Designing a minibinder for a cyclic nucleotide-binding protein

The target is a cyclic nucleotide-binding protein from Alphaproteobacteria.

Target sequence: MQLTLEKILVLKNVPLFAGVPESALSDFIAASEEIAAMVGSDIIKEGEMWSDMYVILQGQVRLHKNGKTFKEFSTNDIFGELGALDPAPSDVTVTATDDTMMFKISGEALYRLMNEHKSLERSIIVSLCRHLRAANAAGLT

Starting minibinder: SEEEEDRELDRRLRLLQREKRRYEKKVEKAEKIGDEKEKRKNKIKASFIEILIKALEAYIAERRRAQ

Backbone model:
């Protein structure tokens, strides 16, 4: 056993996966790569093709450009769902601000899992809707 | 049965402890040769295994309360 039960138990704390059945979480784990990032290391550099989604299992990252931080993500947050679903060169750099452990999944694998698991697809869609509402509410476009 | 499930959960805890020890040994080796990058990566992995241990322990405790 590759610690799948234990990883499922940890993923259940991630809001994206609320209401997602364990079989879908198991498939997500199997399709994901585990990434250990030291504090200060860049996970995605500005200009680099961004085509993966990340789930933070422990730690913290910041999205920044030109010395300005736009967003921070920490334990149980996800980031990169836009890049996974609609790949493009990154407009920002993502840097670990603490020692960080994450699951990384490619957009290709994510789309396959969404096709196989409607609960996951719904959760991704809702997450996108919430991000859009938050951006609109900020009125800062 | 409950007894078989209890034995399986105990086996899983022992597996996690072995994995944590494995990464701790890699930290020690990296420290001896001065490889700070390898040392930090293996510390992160050991810390993650500890998170898995805590999750399993909480699961076992909740299972016992459910009777």
């Amino acid at each position: 056993m590759q610690l799948t039960l234990e990883k499922i138990l940890v993923l259940k704390n991630v809001p994206l996966f609320a209401g997602v059945p364990e079989s879908a979480l198991s498939d997500f784990i199997a399709a994901s790569e585990e990434i250990a990032a030291m504090v200060g290391s860049d996970i995605i550099k500005e200009g680099e093709m961004w085509s993966d989604m990340y789930v933070i299992l422990q730690g913290q990252v910041r999205l920044h450009k030109n010395g300005k931080t736009f967003k921070e993500f920490s334990t149980n947050d996800i980031f990169g769902e836009l890049g996974a679903l609609d790949p493009a060169p990154s407009d920002v750099t993502v840097t670990a601000t603490d020692d960080t452990m994450m699951f990384k999944i490619s957009g290709e694998a994510l789309y396959r899992l969404m096709n196989e698991h409607k609960s996951l697809e719904r959760s991704i869609i809702v997450s996108l809707c919430r991000h859009l509402r938050a951006a609109n509410a900020a009125g800062l476009t | 049965s409950e007894e078989e499930e209890d034995r399986e959960l105990d086996r899983r805890l022992r597996l996690l402890q072995r994995e944590k020890r494995r990464y701790e040994k890699k930290v020690e080796k990296a420290e001896k040769i001065g490889d700070e990058k390898e040392k930090r990566k293996n510390k992160i992995k050991a810390s993650f295994i500890e998170i898995l241990i805590k999750a399993l322990e909480a699961y076992i405790a909740e299972r016992r309360r459910a009777q």

All structures and binding effects below are computed predictions, not measurements.

1. The starting design is the first template, and it receives R12A, S47I, F48A and I51Q. On the target, R12 packs against L5 and forms a salt bridge with E6, F48 rests on L57 and M101, and S47 and I51 meet Q58, the serine through a hydrogen bond. The variant ranks far worse and has no reliable binding pose. Losing a charge pair and an aromatic ring together may be too much for the interface.

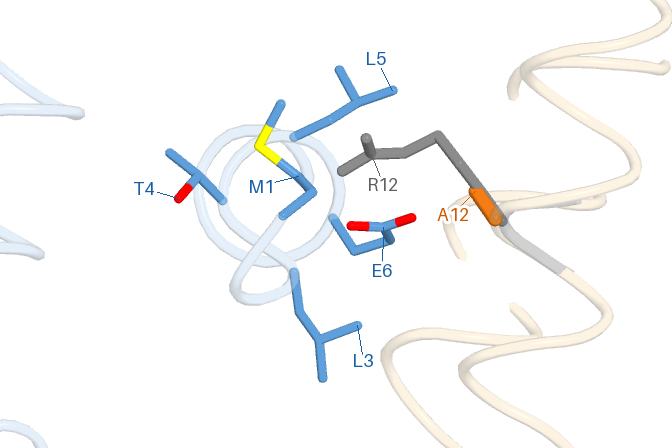
R12A, with the variant overlaid on the template's pose near target L5 and E6; the old side chain is gray, the new one orange and target residues blue. Only one of the repeated predictions is pictured each time, with dashes for its possible hydrogen bonds; only those that persist from model to model count as bonds in the text.

2. Next come R40I, I44L, K45L and F48W. R40 touches target M38 and pairs with D99, I44 covers target A36, M38, D99 and M101 and hydrogen bonds to Q58, and K45 has no steady partner. Along with the swap of F48's ring, these substitutions are predicted to impair binding severely. W48 reaches more of the target, including a hydrogen bond to E34, but L44 keeps only D99 and the salt bridge is gone. The larger ring may disturb its neighbors' fit.

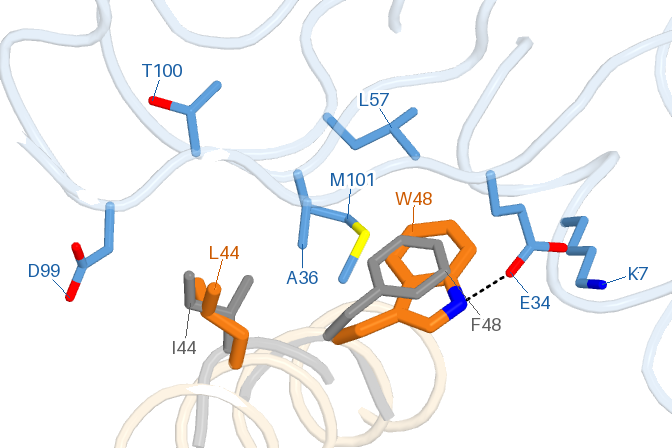
I44L and F48W among target K7, E34, A36, L57, D99 and M101.

3. L9E, R12S and K37A replace a leucine that grazes target L5, the arginine paired with target E6, and a lysine lying against target M38. The result ranks much lower. A37 still touches M38, while S12 hardly reaches E6 and the binder's E9 finds no partner. The lost salt bridge is a likely cause, perhaps compounded by adding an acid near E6.

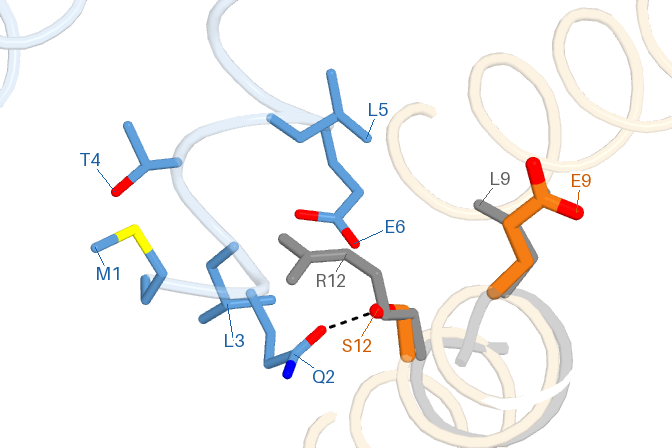
R12S and L9E beside target L3, L5 and E6.

4. This variant combines R12Y, K37D and I44V, altering the residues that meet target L5 and E6, target M38, and the patch around target A36 and M101, respectively. It ranks far below the template, with no dependable pose. Tyrosine offers bulk but no positive charge for E6, though the other substitutions could share the blame.

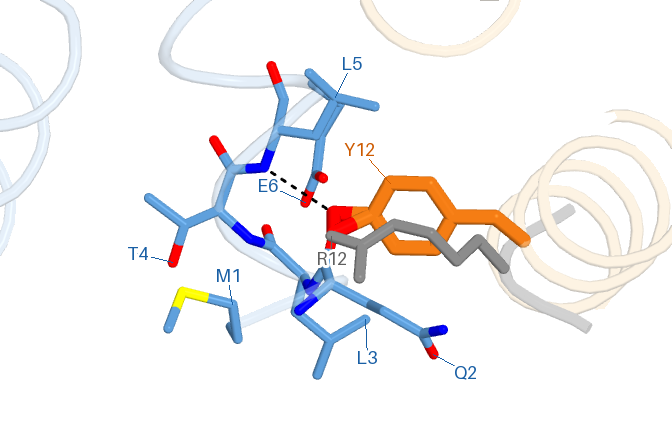
R12Y near target L3, L5 and E6.

5. R12N, F48V and I51L change the partner of target E6, the ring on target L57 and M101, and the isoleucine against target Q58. Predicted binding is badly impaired, and the binder's placement is uncertain. Asparagine is short and neutral, and valine covers much less surface than phenylalanine, so two separate parts of the interface may weaken at once.

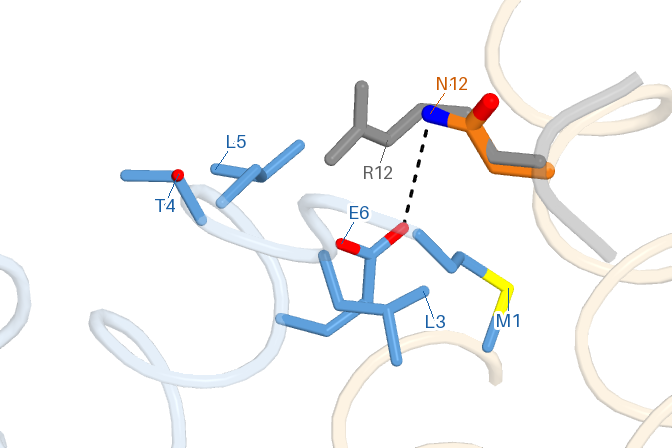
R12N next to target L5 and E6.

6. With L9V, R12P and R40L, the variant replaces a light contact with target L5 and the arginines paired with target E6 and D99. It ranks much worse. The binder shifts, P12 only brushes E6, and L40 keeps just M38. New contacts form with target M1, V10 and E34, but binder K37, I44 and L56 each lose packing. Besides removing a charge, proline probably strains the first helix, since it lacks the backbone NH that helical hydrogen bonding needs.

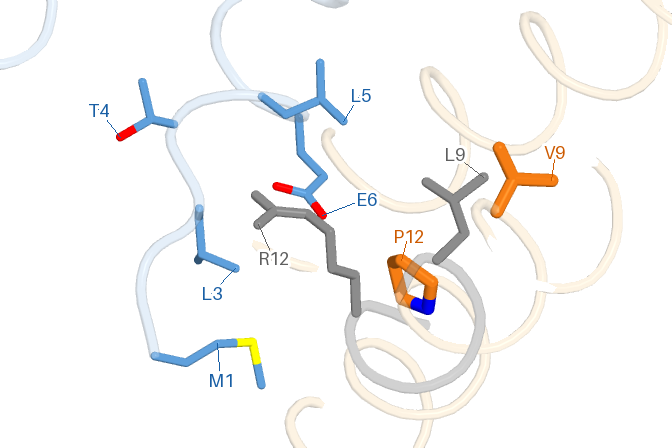
R12P and L9V alongside target L3, L5 and E6.

7. The substitutions here are L15D, K37E, R40E and I44V. L15 skims target M1 and L3, while the other three gather around target M38, with R40 and I44 also reaching D99. The ranking is essentially unchanged, and the template stays. D15 packs on M1, E37 loses contact, E40 keeps M38, and V44 holds A36 and M101. Binder F48 and I51 gain packing, which may offset the losses. The salt bridge to D99 therefore looks dispensable, and I44V alone is unlikely to explain variant 4.

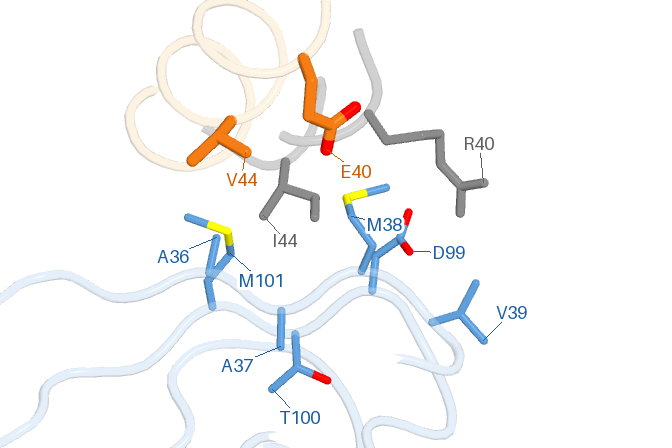
I44V and R40E by target A36, M38, D99 and M101.

8. K37P, E38A and E62A replace the lysine on target M38 and two binder glutamates with no lasting target contact. This variant ranks about level with the template and is not adopted. P37 still meets M38, and neither alanine engages the target. Position 37 appears not to need a positive charge, and here it even accommodates proline.

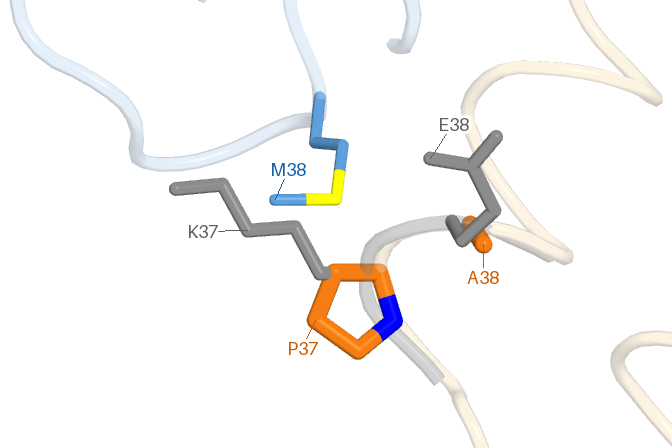
The binder's K37P and E38A near target M38.

9. L9A, K37Y and F48M act on residues touching target L5 (lightly), M38, and L57 and M101, respectively. A steep drop in rank follows. A9 and Y37 make no steady contact, and M48 lies on target E34 and L57 but leaves M101. Binder I51 and A55 gain packing, yet R40 loses its salt bridge and I44 slips off M38 and D99. Flexible methionine may not seat the helix as a flat ring does.

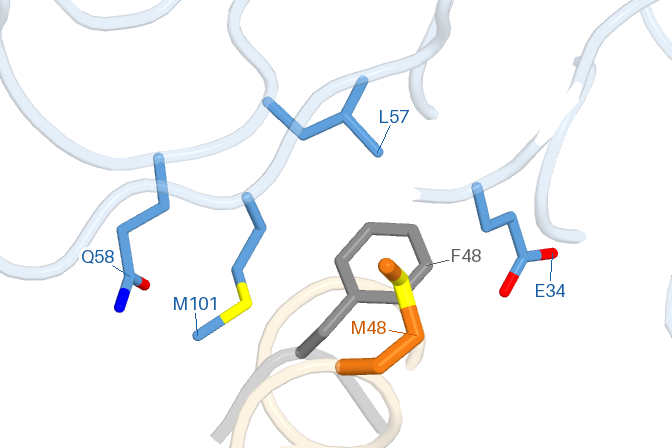
F48M with target E34, L57, Q58 and M101.

10. This time the set is K41Q, F48G, I51L and L52H. On the target, K41 grazes A36, F48 covers L57 and M101, I51 meets Q58, and L52 lies across L3, E6 and K7. The combination is predicted to impair binding sharply. G48 scarcely touches M101. L51 reaches target V10 and L57, and H52 hydrogen bonds to E34, but binder L16 and L52's replacement both lack their former contact with L3. Glycine probably leaves a gap and loosens the helix.

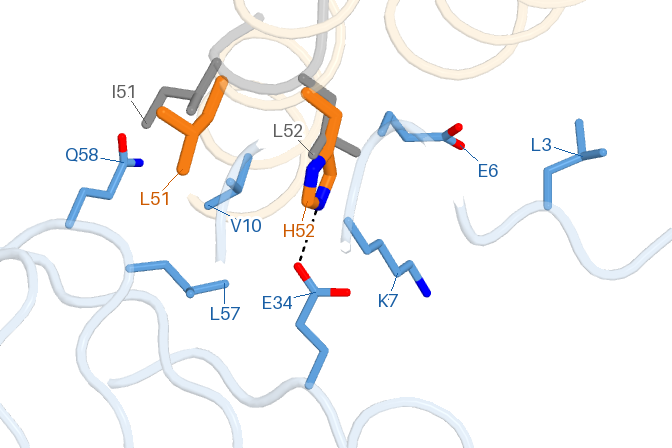
L52H and I51L facing target E6, K7, V10, E34 and L57.

11. R12V and R40L replace the partners of target E6 and D99, while L15V and A55E change residues that lightly touch target M1 and L3, and E6, L9 and V10, respectively. The variant ranks far lower, and no trustworthy pose emerges. Target E6 would lose its positive partner and gain an acidic neighbor, a plausible source of repulsion.

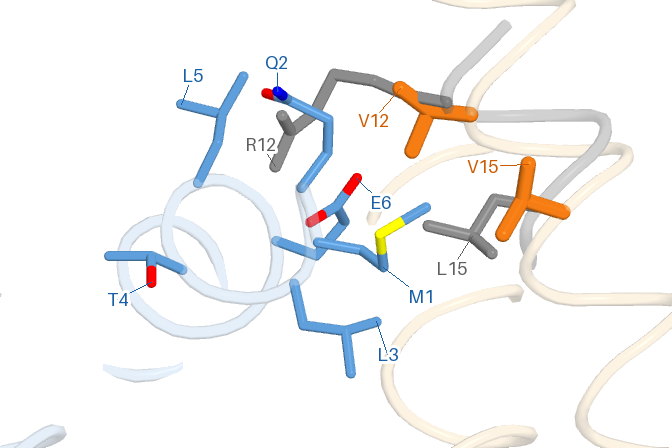
R12V and L15V near target M1, L3, L5 and E6.

12. E19K, R40H and K45H alter two residues without steady target contacts, plus the arginine on target M38 and D99. Together they are predicted to improve binding, and this variant becomes the template. K19 packs on target L3, H40 lies against M38 and D99 and hydrogen bonds to the latter, and H45 brushes target A36 and M101. Binder K37 and I44 lose packing on M38. The added reach to L3 and the compact polar contact with D99 could both help, but their effects cannot be separated.

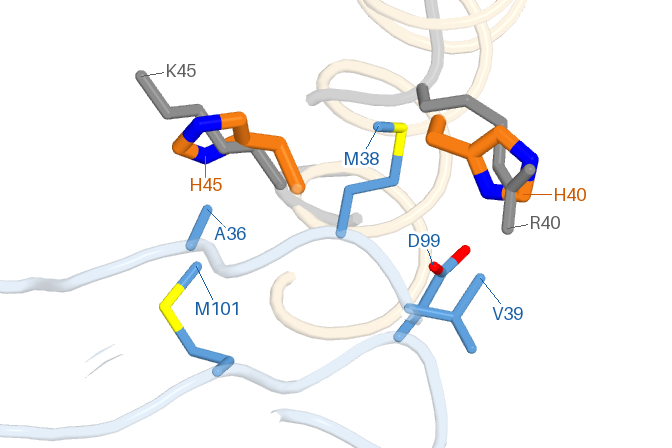
R40H and K45H beside target A36, M38, D99 and M101.

13. The new template receives L16Y, I44K and L56H. On the target, L16 touches M1, L3 and E6, I44 touches A36, D99 and M101, and L56 touches E6. The variant ranks dramatically worse and cannot be placed with confidence. All three swaps put polar groups where hydrocarbon packed, and burying lysine's charge against A36 and M101 may be especially costly.

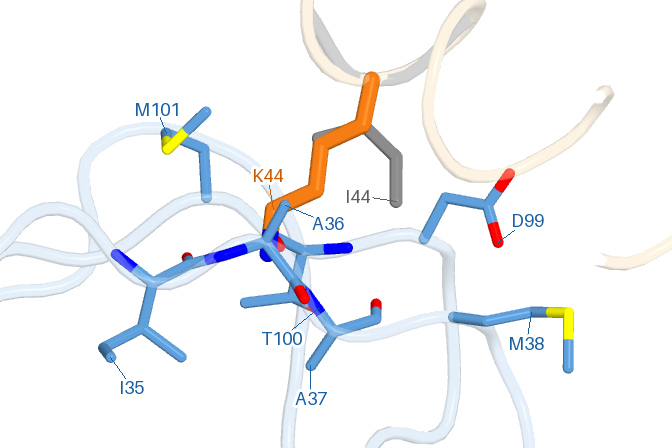
I44K, with the variant overlaid on the template's pose, near target A36, M38, D99 and M101.

14. L15Q and L16F replace leucines at target M1, with L16 also on L3 and E6. They come with K37L, at a faint contact with target M38, and I51V, at target V10 and Q58. This variant falls much lower in rank. Q15 loses contact, F16 keeps only E6, and binder H40 stops packing on D99. V51 retains its partners, so poorer coverage of the target's M1 and L3 is the likelier problem.

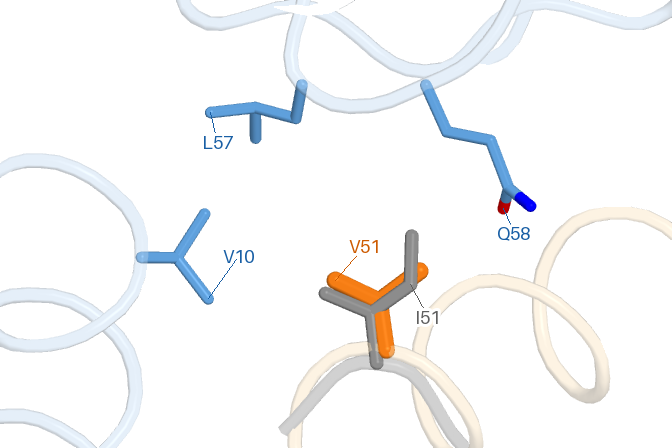
I51V against target V10, L57 and Q58.

15. Now the substitutions are K37R, K41I, S47N and I51L. K37 barely meets target M38, K41 has no stable partner, S47 hydrogen bonds to target Q58, and I51 packs on target V10 and Q58. The variant ranks higher and takes over as the template. R37 packs on M38, I41 gains target A36, and L51 keeps the isoleucine's partners. N47 only grazes Q58, but F48 gains a backbone hydrogen bond with that residue. Broader nonpolar packing may explain the gain. I51L also appeared in variants 5 and 10, which suggests their trouble lay in other substitutions.

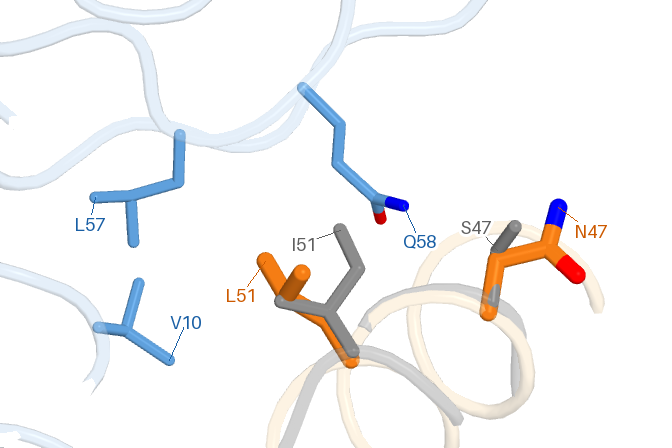
I51L and S47N by target V10, L57 and Q58.

16. L16F, I41T, L51K and A55Y follow. On the target, L16 covers L3 and E6, I41 covers A36, L51 covers V10 and Q58, and A55 skims E6, L9 and V10. Binding is predicted to be strongly impaired. F16 again misses L3, T41 barely reaches A36, and K51 trades its packing for a hydrogen bond to the backbone of target L57. Y55 packs on target L9 and V10, but binder F48 and L52 lose contacts, and binder K19 sits near the like-charged target K7. The new contacts apparently cannot repay the disrupted packing.

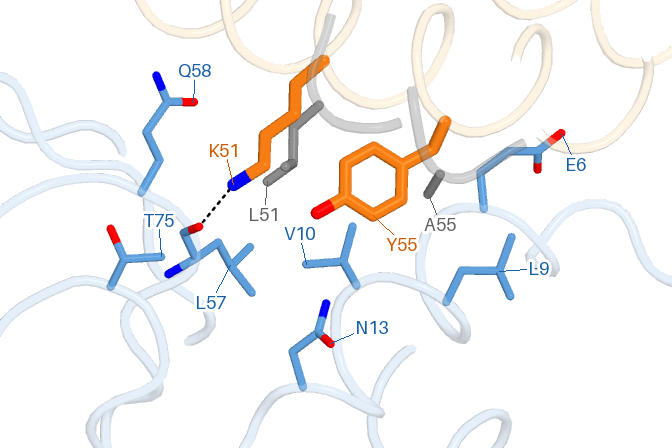
L51K and A55Y among target L9, V10, L57 and Q58.

17. K19Y, H40R, H45K and I60M change the residues on target L3, on M38 and D99, and on A36 and M101, plus an isoleucine with no steady contact. The rank barely moves, so the template is kept. Y19 still covers L3, R40 restores the salt bridge to D99, K45 only brushes M101, and M60 stays unengaged. Binder I41 gains target M38. Neither histidine seems essential in this setting.

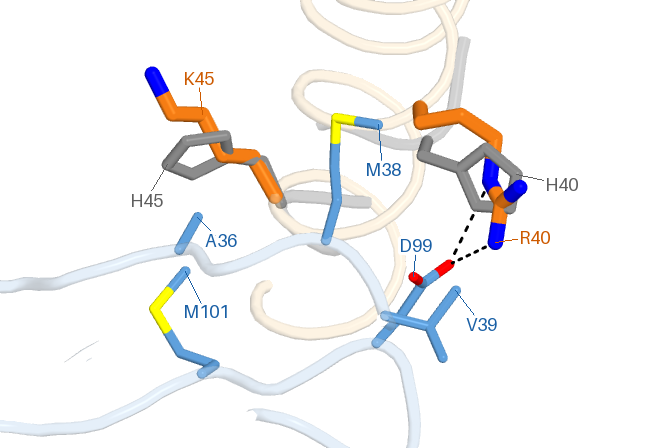
H40R and H45K near target A36, M38, D99 and M101.

The best design is variant 15, which carries E19K, K37R, R40H, K41I, K45H, S47N and I51L. It ranks better than the start and has a confidently predicted interface.

Final sequence: SEEEEDRELDRRLRLLQRKKRRYEKKVEKAEKIGDEREKHINKIHANFIELLIKALEAYIAERRRAQ

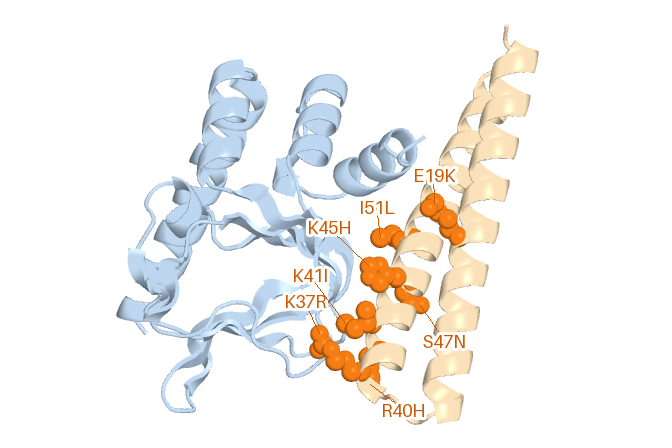
The final complex, with the target pale blue, the binder pale orange and side chains that differ from the start as orange spheres.

What does this target want from a binder? Substitutions always came in groups, so the answer is inferred from recurring patterns. On the binder's first helix, the predictions favor arginine at 12, paired with target E6, and leucine at 16, against target L3. Every variant that changed either ranked far worse. A large side chain at 19, lysine or tyrosine, can add packing on L3.

On the second helix, they favor phenylalanine at 48, against target K7, L57, M101 and F103, as no variant with a smaller or larger replacement held its rank. Aliphatic side chains suit the surrounding positions: isoleucine at 41 and 44 over target A36, with valine tolerated at 44 in one setting, and leucine at 51, 52 and 56 toward target V10, L3 and E6. Binder Y59 extends this packing to target L9. The edge near target M38 and D99 is more forgiving, accepting varied residues at 37 and histidine, arginine or even glutamate at 40.

The predictions argue against aromatic rings at 16, lysine at 44 or 51, and, more tentatively, aliphatic residues at 40 or anything bulky or acidic in place of A55. Extra contacts did not rescue variants that disturbed binder R12, L16 or F48.